Binder mutations at a site on a short-chain dehydrogenase/reductase

This site on a eukaryotic short-chain dehydrogenase/reductase (SDR) mixes aliphatic and aromatic side chains with several acidic ones. A binder has to cover the nonpolar surface without cutting those carboxylates off from water or a polar partner.

Target sequence: MAGQLIWLVTGCTSGLGEALAQAILSKGDKVIATARGSKGVSGIERLSALEESGAAVLELDITASQEELNEKAKEAWDIYGRIDVLVNNAGSVKGGLVEEINEEIFLDVIRTNVSGPMNLTRALLPFMRARRSGTLLFTGSISHHLAITGSSCYIGSKGLLDAIIPTLALEVAPFDLRVCNLSFGFFRTELMSENNATHATAKQIPELAELHKVVEDSLEVGAVDWPGDPRKGCELVVEAVRGEGRCAGKELPLRLPIGSDAPSIIRNNCSERMKICDEWEGITTLTNRD

Starting minibinder, 86 residues: MSEKTQRKIRKVLRRARELLDRYEAEKRKTGTSNTPKGKLLYYYIKSLNQLLWILAVAFGIQDLPEYKEHIRRYEEVKREYRRLNR

In silico complex, binder last:
């Protein structure tokens, strides 16, 4: 029976972050919920409902400098004297055709979804490593197993995150730290709503007009009422981290697929890759030196 | 599944059907779908098929008659396209 855990969770104003903060509190754990300011409203003000429910609240912009994140990490650590679980959940979506976006649009998504989370992780690692205790979670996605017209920035960012995490896990394992990519399927959140998802382009190319229609369809699809329930998904996350309930006797895997659609999407991608190996093995492996 | 979501799924299915109809019309007009327009239509249909597959996996609509009809038509078009472009 594990004692009370102390969680730091980014991106808690809605969606999975809010649901996770609520699941943490319901379990009797402590949570430091974070958000950045938006539309003239401070991050702390945006978290008032969670604060009333018992969360500690902290303003944090995941895209801030390493120095600023170091200061925020120390501030967060000092609230309860430790952090047992970091959840890098803050994220953004920008849509557009590869040819019609630019490097600035792409790097903005990478900054929020990849380098920011790595910077905050870097800020907390000295504390967790010194204690030889901690769990690092990243809100990933099964979307990097898919090809969706207009989603290259988001899909690319989640694929990059997924590629980094195994190396991070290897580096921190000697210090008894755990790492897990929470590979969520399609969940009912505000991330893909018309208010949060943007179609960002540097230019419009007339020859791609039919593909623009596909991008518009993708945005409409992204805003559907997905069957994934954030409350149930986040309750499962808490159980998985604690090794309790439905997750009793299971070790936290490097990648945890969450959602009714996740296994099928992952299996389909794996099967496609295996077919290529089967077809080409007799040809492409004949490349060794004599 | 909400009525708003059902309308969006039907919209994507309708767009896919319209593109499949346009593909068949190009084939009837020219005697082949292996034209610049036919190729563009094929890849637009393929992109929508990916969206529909995601919706099917997420909402469990694999047995929806309209989805099954889309898959039947798409697979036929795919086989024909690959044959004509070998």
């Amino acid at each position: 029976m594990a004692g009370q855990l102390i969680w730091l969770v980014t991106g808690c104003t809605s969606g999975l972050g809010e649901a996770l903060a609520q699941a943490i509190l319901s379990k009797g754990d402590k949570v430091i919920a974070t958000a950045r300011g938006s539309k003239g409203v401070s991050g702390i003000e945006r978290l008032s409902a969670l604060e009333e429910s018992g969360a500690a609240v902290l303003e944090l912009d995941i895209t801030a400098s390493q120095e600023e994140l170091n200061e925020k990490a120390k501030e967060a650590w000092d609230i309860y004297g430790r952090i047992d679980v970091l959840v890098n959940n803050a994220g953004s979506v920008k849509g557009g055709l590869v040819e019609e976006i630019n490097e600035e649009i792409f790097l903005d998504v990478i900054r929020t979804n990849v380098s920011g989370p790595m910077n905050l992780t870097r800020a907390l690692l000295p504390f967790m490593r010194a204690r030889r205790s901690g769990t690092l979670l990243f809100t990933g996605s099964i979307s990097h197993h898919l090809a969706i017209t207009g989603s290259s920035c988001y899909i690319g960012s989640k694929g990059l995150l997924d590629a980094i995490i195994p190396t991070l896990a290897l580096e921190v394992a000697p210090f008894d730290l755990r790492v897990c990519n929470l590979s969520f399927g399609f969940f009912r959140t505000e991330l893909m709503s018309e208010n949060n998802a943007t179609h960002a382009t540097a230019k419009q190319i007339p020859e791609l007009a039919e593909l623009h229609k596909v991008v518009e369809d993708s945005l409409e699809v992204g805003a559907v009422d997905w069957p994934g329930d954030p409350r149930k998904g986040c309750e499962l996350v808490v159980e998985a981290v604690r090794g309790e309930g439905r997750c009793a006797g299971k070790e936290l895997p490097l990648r945890l697929p969450i959602g009714s659609d996740a296994p099928s999407i992952i299996r389909n991608n794996c099967s496609e890759r295996m077919k290529i190996c089967d077809e080409w093995e007799g040809i492409t492996t004949l490349t060794n030196r004599d | 599944m909400s009525e708003k979501t059902q309308r969006k799924i039907r919209k994507v299915l309708r767009r896919a059907r319209e593109l499949l109809d346009r593909y068949e019309a190009e084939k009837r007009k020219t005697g082949t779908s292996n034209t610049p327009k036919g190729k563009l239509l094929y890849y637009y249909i393929k992109s929508l098929n990916q969206l529909l597959w995601i919706l099917a996996v997420a909402f469990g609509i694999q047995d929806l008659p309209e989805y099954k009809e889309h898959i039947r038509r798409y697979e036929e078009v795919k086989r024909e396209y690959r044959r004509l472009n070998r």

Structures and outcomes were computed, not measured, with binding changes reflecting how a predictive model rated each interface.

In the starting design, the binder's second helix laid I54, L55, A58 and F59 around target W226, while its first helix paired K11, R15 and R22 with target E220, D217 and E210, respectively. Each candidate was made from the current lead and compared with it.

With L48Y+A58N, both in the second helix, computed binding went up. Leucine 48 had simply rested against target D217, whereas tyrosine hydrogen-bonded to it and also reached V214. Asparagine kept alanine's contacts with target W226 and P227 and added a hydrogen bond to D261. Each mutation gave a carboxylate a partner, so either could have helped, and the candidate became the current lead.

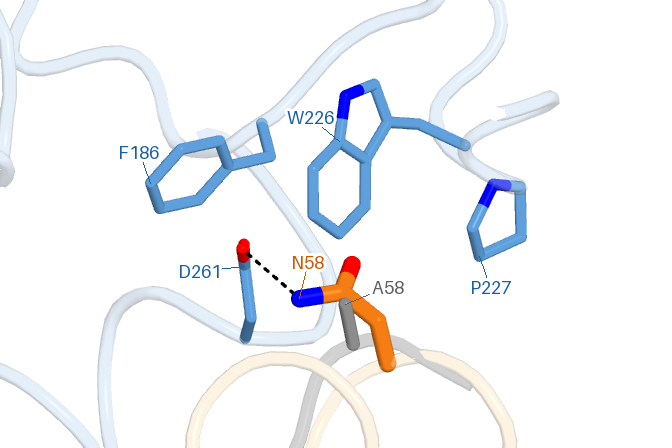
A58N beside target F186, W226, P227 and D261, with the old side chain gray, the new one orange and target residues blue. Each close-up shows one of several predicted models, with close polar atoms joined by dashes; the text follows the consensus of the predictions, so the two can differ.

Q50M, in the same helix, scored about level with the current lead and was not kept. Glutamine had only grazed target L146 and A147, and methionine settled against L146. That extra nonpolar contact apparently counted for little.

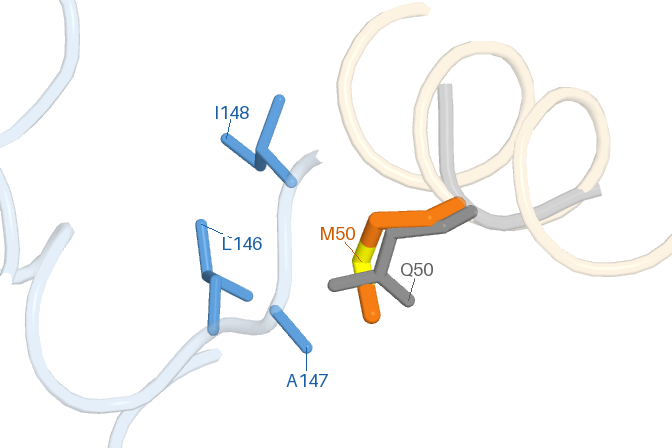
Q50M near target L146, A147 and I148.

R15L+L55Q underperformed in silico. Leucine could not maintain arginine's salt bridge to target D217, and glutamine merely brushed target V221 and W226, where binder L55 had nestled. Salt bridges from binder K11 to D217 and binder R22 to E210 also disappeared. Lost charge pairing and lost nonpolar cover were both plausible causes.

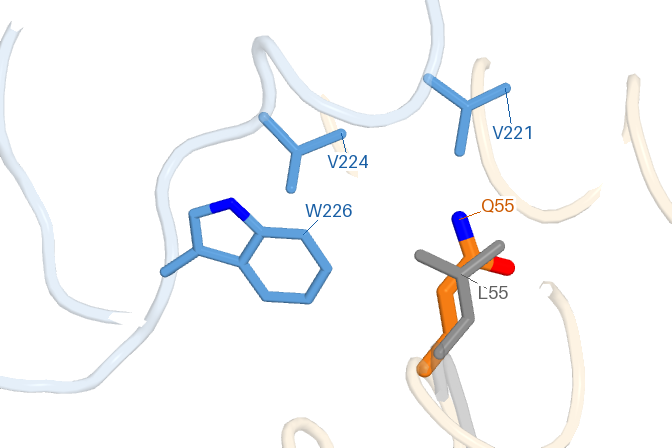
L55Q with target V221, V224 and W226.

L51E+N58I scored far below the current lead. Binder L51 had lain against target S218, and N58 had hydrogen-bonded to target D261. The candidate could not be placed reliably on the target, so its contacts were unknown. Adding an acid near an acidic helix and removing a hydrogen bond donor may both have hurt.

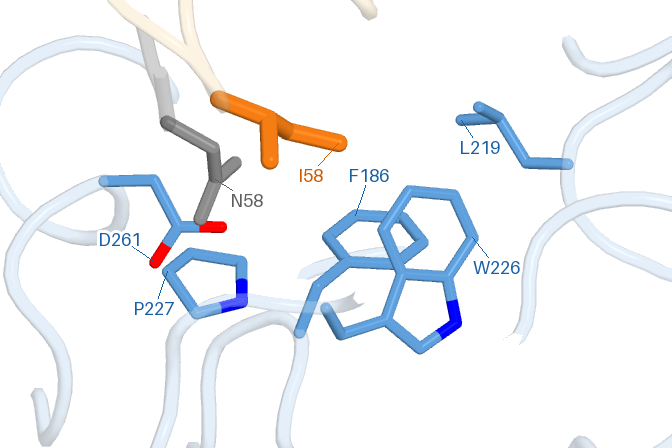
N58I among target F186, L219, W226, P227 and D261.

Computed binding went down with R15M+N58S. Methionine leaned on target K213 in place of arginine's salt bridge to D217. Serine preserved the hydrogen bond to target D261 and the contacts with W226 and P227, though it no longer packed against D261. The missing charge was a reasonable suspect, but the smaller side chain at 58 could have contributed.

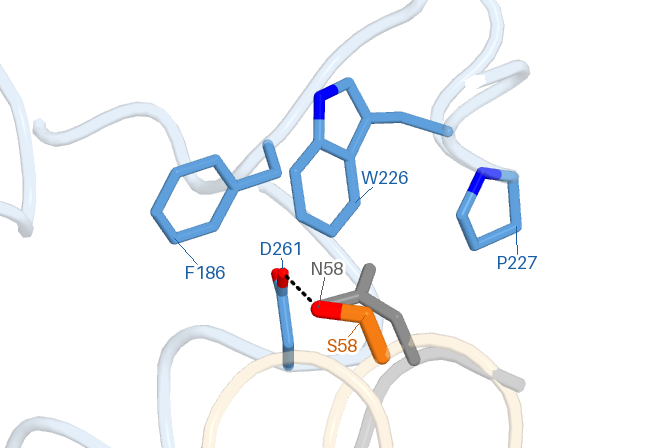
N58S next to target F186, W226, P227 and D261.

R22H+F59T was far inferior by the score. Arginine had paired with target E210, and the phenylalanine ring had covered the target loop from V224 to P227. Neither replacement held a lasting contact. The binder thus lost attachments at both ends of the site, which probably explained the size of the drop.

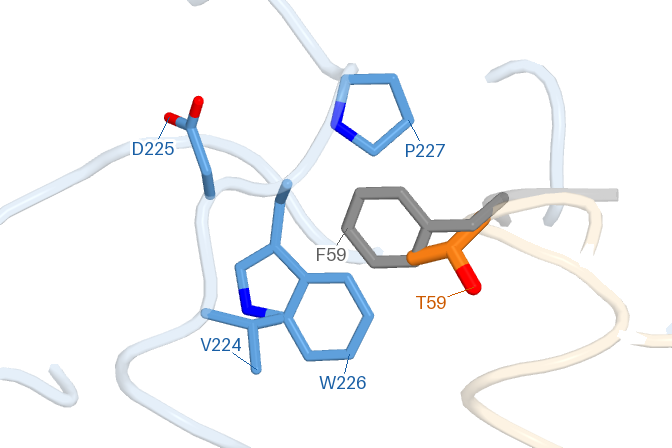
F59T at target V224, D225, W226 and P227.

R15N+W53L scored below the current lead. Asparagine still reached target D217, but through a neutral hydrogen bond instead of a salt bridge. On the second helix, tryptophan had spanned target I265 and N268, while leucine found no stable partner, presumably for lack of reach.

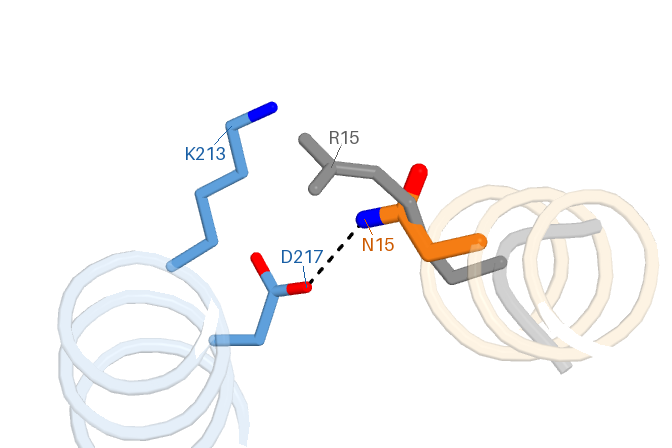
R15N alongside target K213 and D217.

With T5R+W53T, computed binding went down sharply. Early in the first helix, arginine retained threonine's contact with target V224 and its hydrogen bond to the D225 backbone, but further hydrogen bonds to D225 from binder T5 and S2 vanished. Threonine at 53 gave up target I265 and N268. This again suggested a need for the large ring, although neither tryptophan mutation was tested alone.

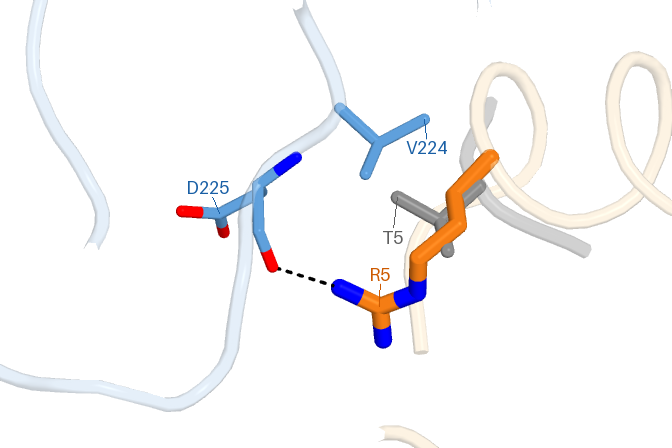
T5R beside target V224 and D225.

L51D+N58I underperformed by a wide margin in silico. Aspartate hydrogen-bonded to target S218 but replaced leucine's nonpolar surface with a negative charge near D217. Isoleucine gained contact with target F186 while forfeiting the hydrogen bond to D261, and binder I54 came away from W226. The new contacts seemed poor compensation for a worse match to the target's acids.

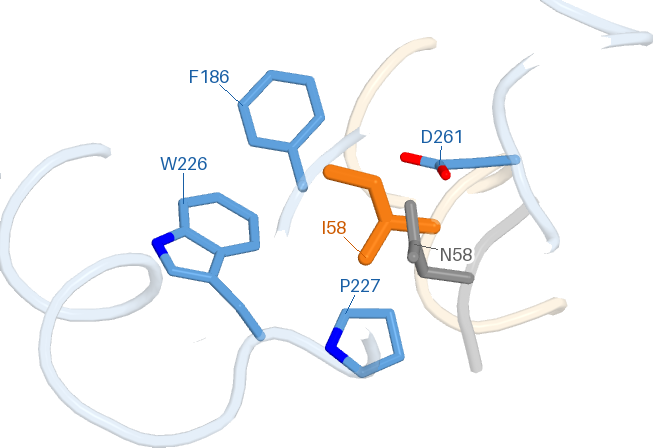
N58I with target F186, W226, P227 and D261.

A16L+N58A was inferior by the score. Position 16, in the first helix, made no persistent target contact as either residue. Restoring alanine at 58 kept target W226 and P227 covered but removed the hydrogen bond to D261. That supported a role for the bond, though an indirect effect of L16 could not be excluded.

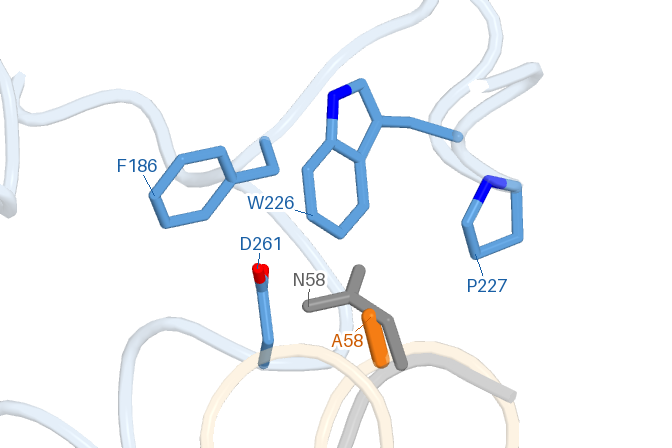
N58A near target F186, W226, P227 and D261.

Y44L, in the second helix, outperformed the current lead in silico and was carried forward. Both side chains lay against target E210 and L211, so the local contacts did not explain the gain. Elsewhere, binder Q50 acquired a hydrogen bond to the backbone of target A147, and binder W53 reached L146. The smaller residue may have let the helix seat more snugly.

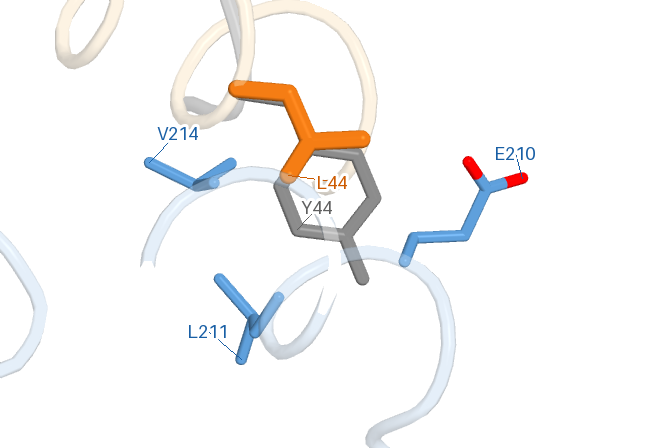
Y44L facing target E210, L211 and V214.

Y48W sent computed binding steeply down. Tyrosine had touched target V214 and hydrogen-bonded to D217, whereas tryptophan only leaned on D217. Binder K11 also lost its salt bridge to that aspartate, and binder L44 and W53 lost target L211 and L146, respectively. The bulkier ring probably fit poorly and could not put a donor where the hydroxyl had been.

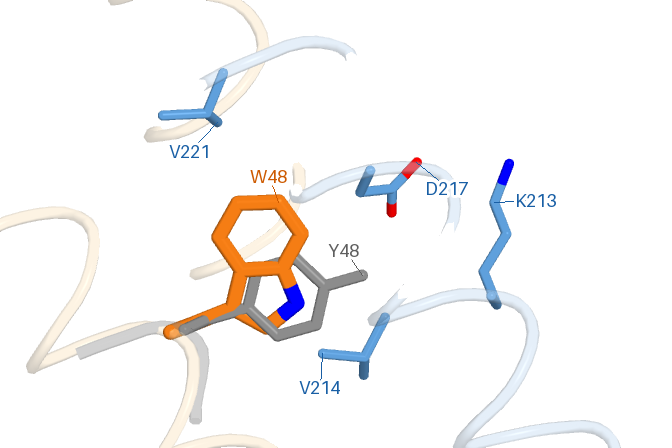
Y48W among target K213, V214, D217 and V221.

K8L+K11Q, both in the first helix, left computed binding essentially unchanged and was not adopted. Leucine added target E220 to the V224 contact that lysine had made. Glutamine exchanged salt bridges with target D217 and E220 for a hydrogen bond to E220. A gain and a loss may have cancelled, or neither may have mattered much.

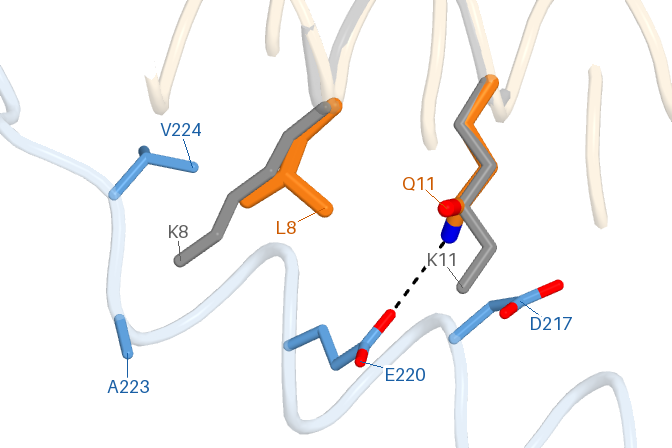
K8L+K11Q with target D217, E220, A223 and V224.

L55V+N58I scored far below the current lead. Valine, shorter than leucine, lost target W226 and scarcely reached V221. Isoleucine touched target F186 but met D261 with hydrocarbon instead of a hydrogen bond. Binder I54 also lost W226, suggesting that the nonpolar center of the interface had loosened.

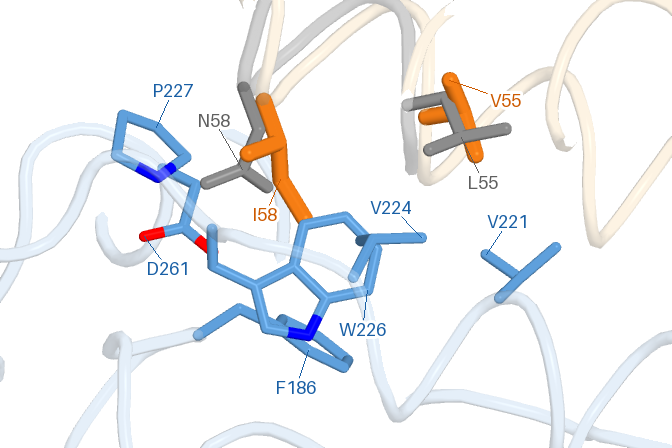
L55V+N58I amid target F186, V221, V224, W226, P227 and D261.

K8V+L20F, in the first helix, was superior by the score and became the current lead. Where lysine had contacted only target V224, valine also met E220 and V221. Nearby, binder S2 settled against target D225 and binder K4 hydrogen-bonded to the A223 backbone. Neither residue at 20 engaged the target consistently. The contacts pointed to valine, but phenylalanine might have acted through the binder's own fold.

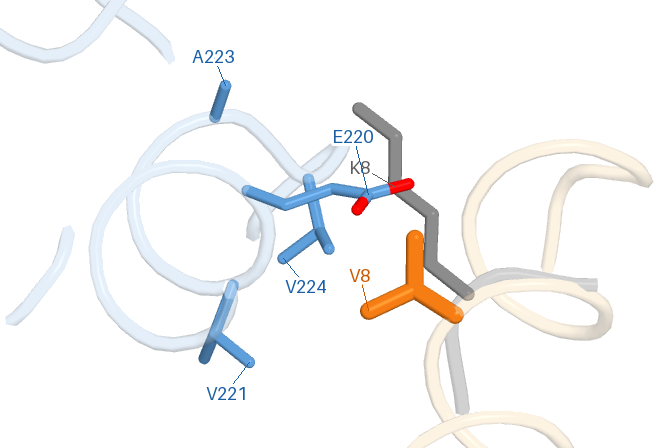
K8V next to target E220, V221, A223 and V224.

L51Q underperformed in silico. Leucine had by now been touching both S218 and V221 on the target, and glutamine kept only S218. A polar amide was probably a poorer neighbor for the valine, consistent with the losses in candidates carrying an acid at 51.

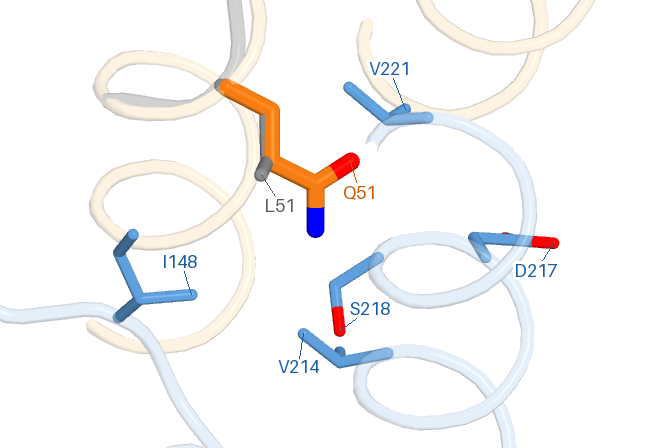
L51Q near target I148, V214, D217, S218 and V221.

The best design overall carried K8V+L20F+Y44L+L48Y+A58N. It scored far above the start, and its interface was predicted with confidence.

Final sequence: MSEKTQRVIRKVLRRARELFDRYEAEKRKTGTSNTPKGKLLYYLIKSYNQLLWILAVNFGIQDLPEYKEHIRRYEEVKREYRRLNR

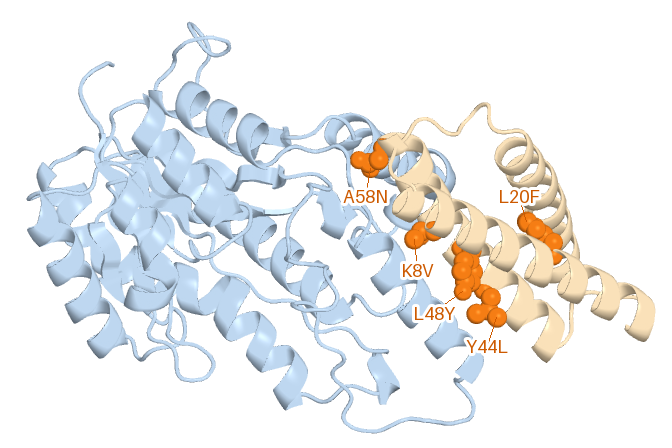
The whole final complex, with the target pale blue, the binder pale orange and side chains that differ from the start as orange spheres.

Taken together, the predictions favored large nonpolar side chains along the binder's second helix: L51 against target S218 and V221, the trio of I54, L55 and F59 around target W226, and W53 across target L146, I265 and N268. Around them, they favored partners for the target's acids, with binder Y48 and R15 at D217, N58 at D261 and R22 at E210. Compact aliphatic residues suited binder position 44 and possibly 8.

The firmest preferences, each from a single mutation, were leucine over tyrosine at 44, tyrosine over tryptophan at 48 and leucine over glutamine at 51. Paired mutations argued less directly against acids at 51, isoleucine or alanine at 58, smaller or polar residues at 53, 55 and 59, and removing the arginines at 15 and 22. Predicted binding was best when the nonpolar patch stayed covered and the carboxylates beside it had a donor or a positive charge within reach.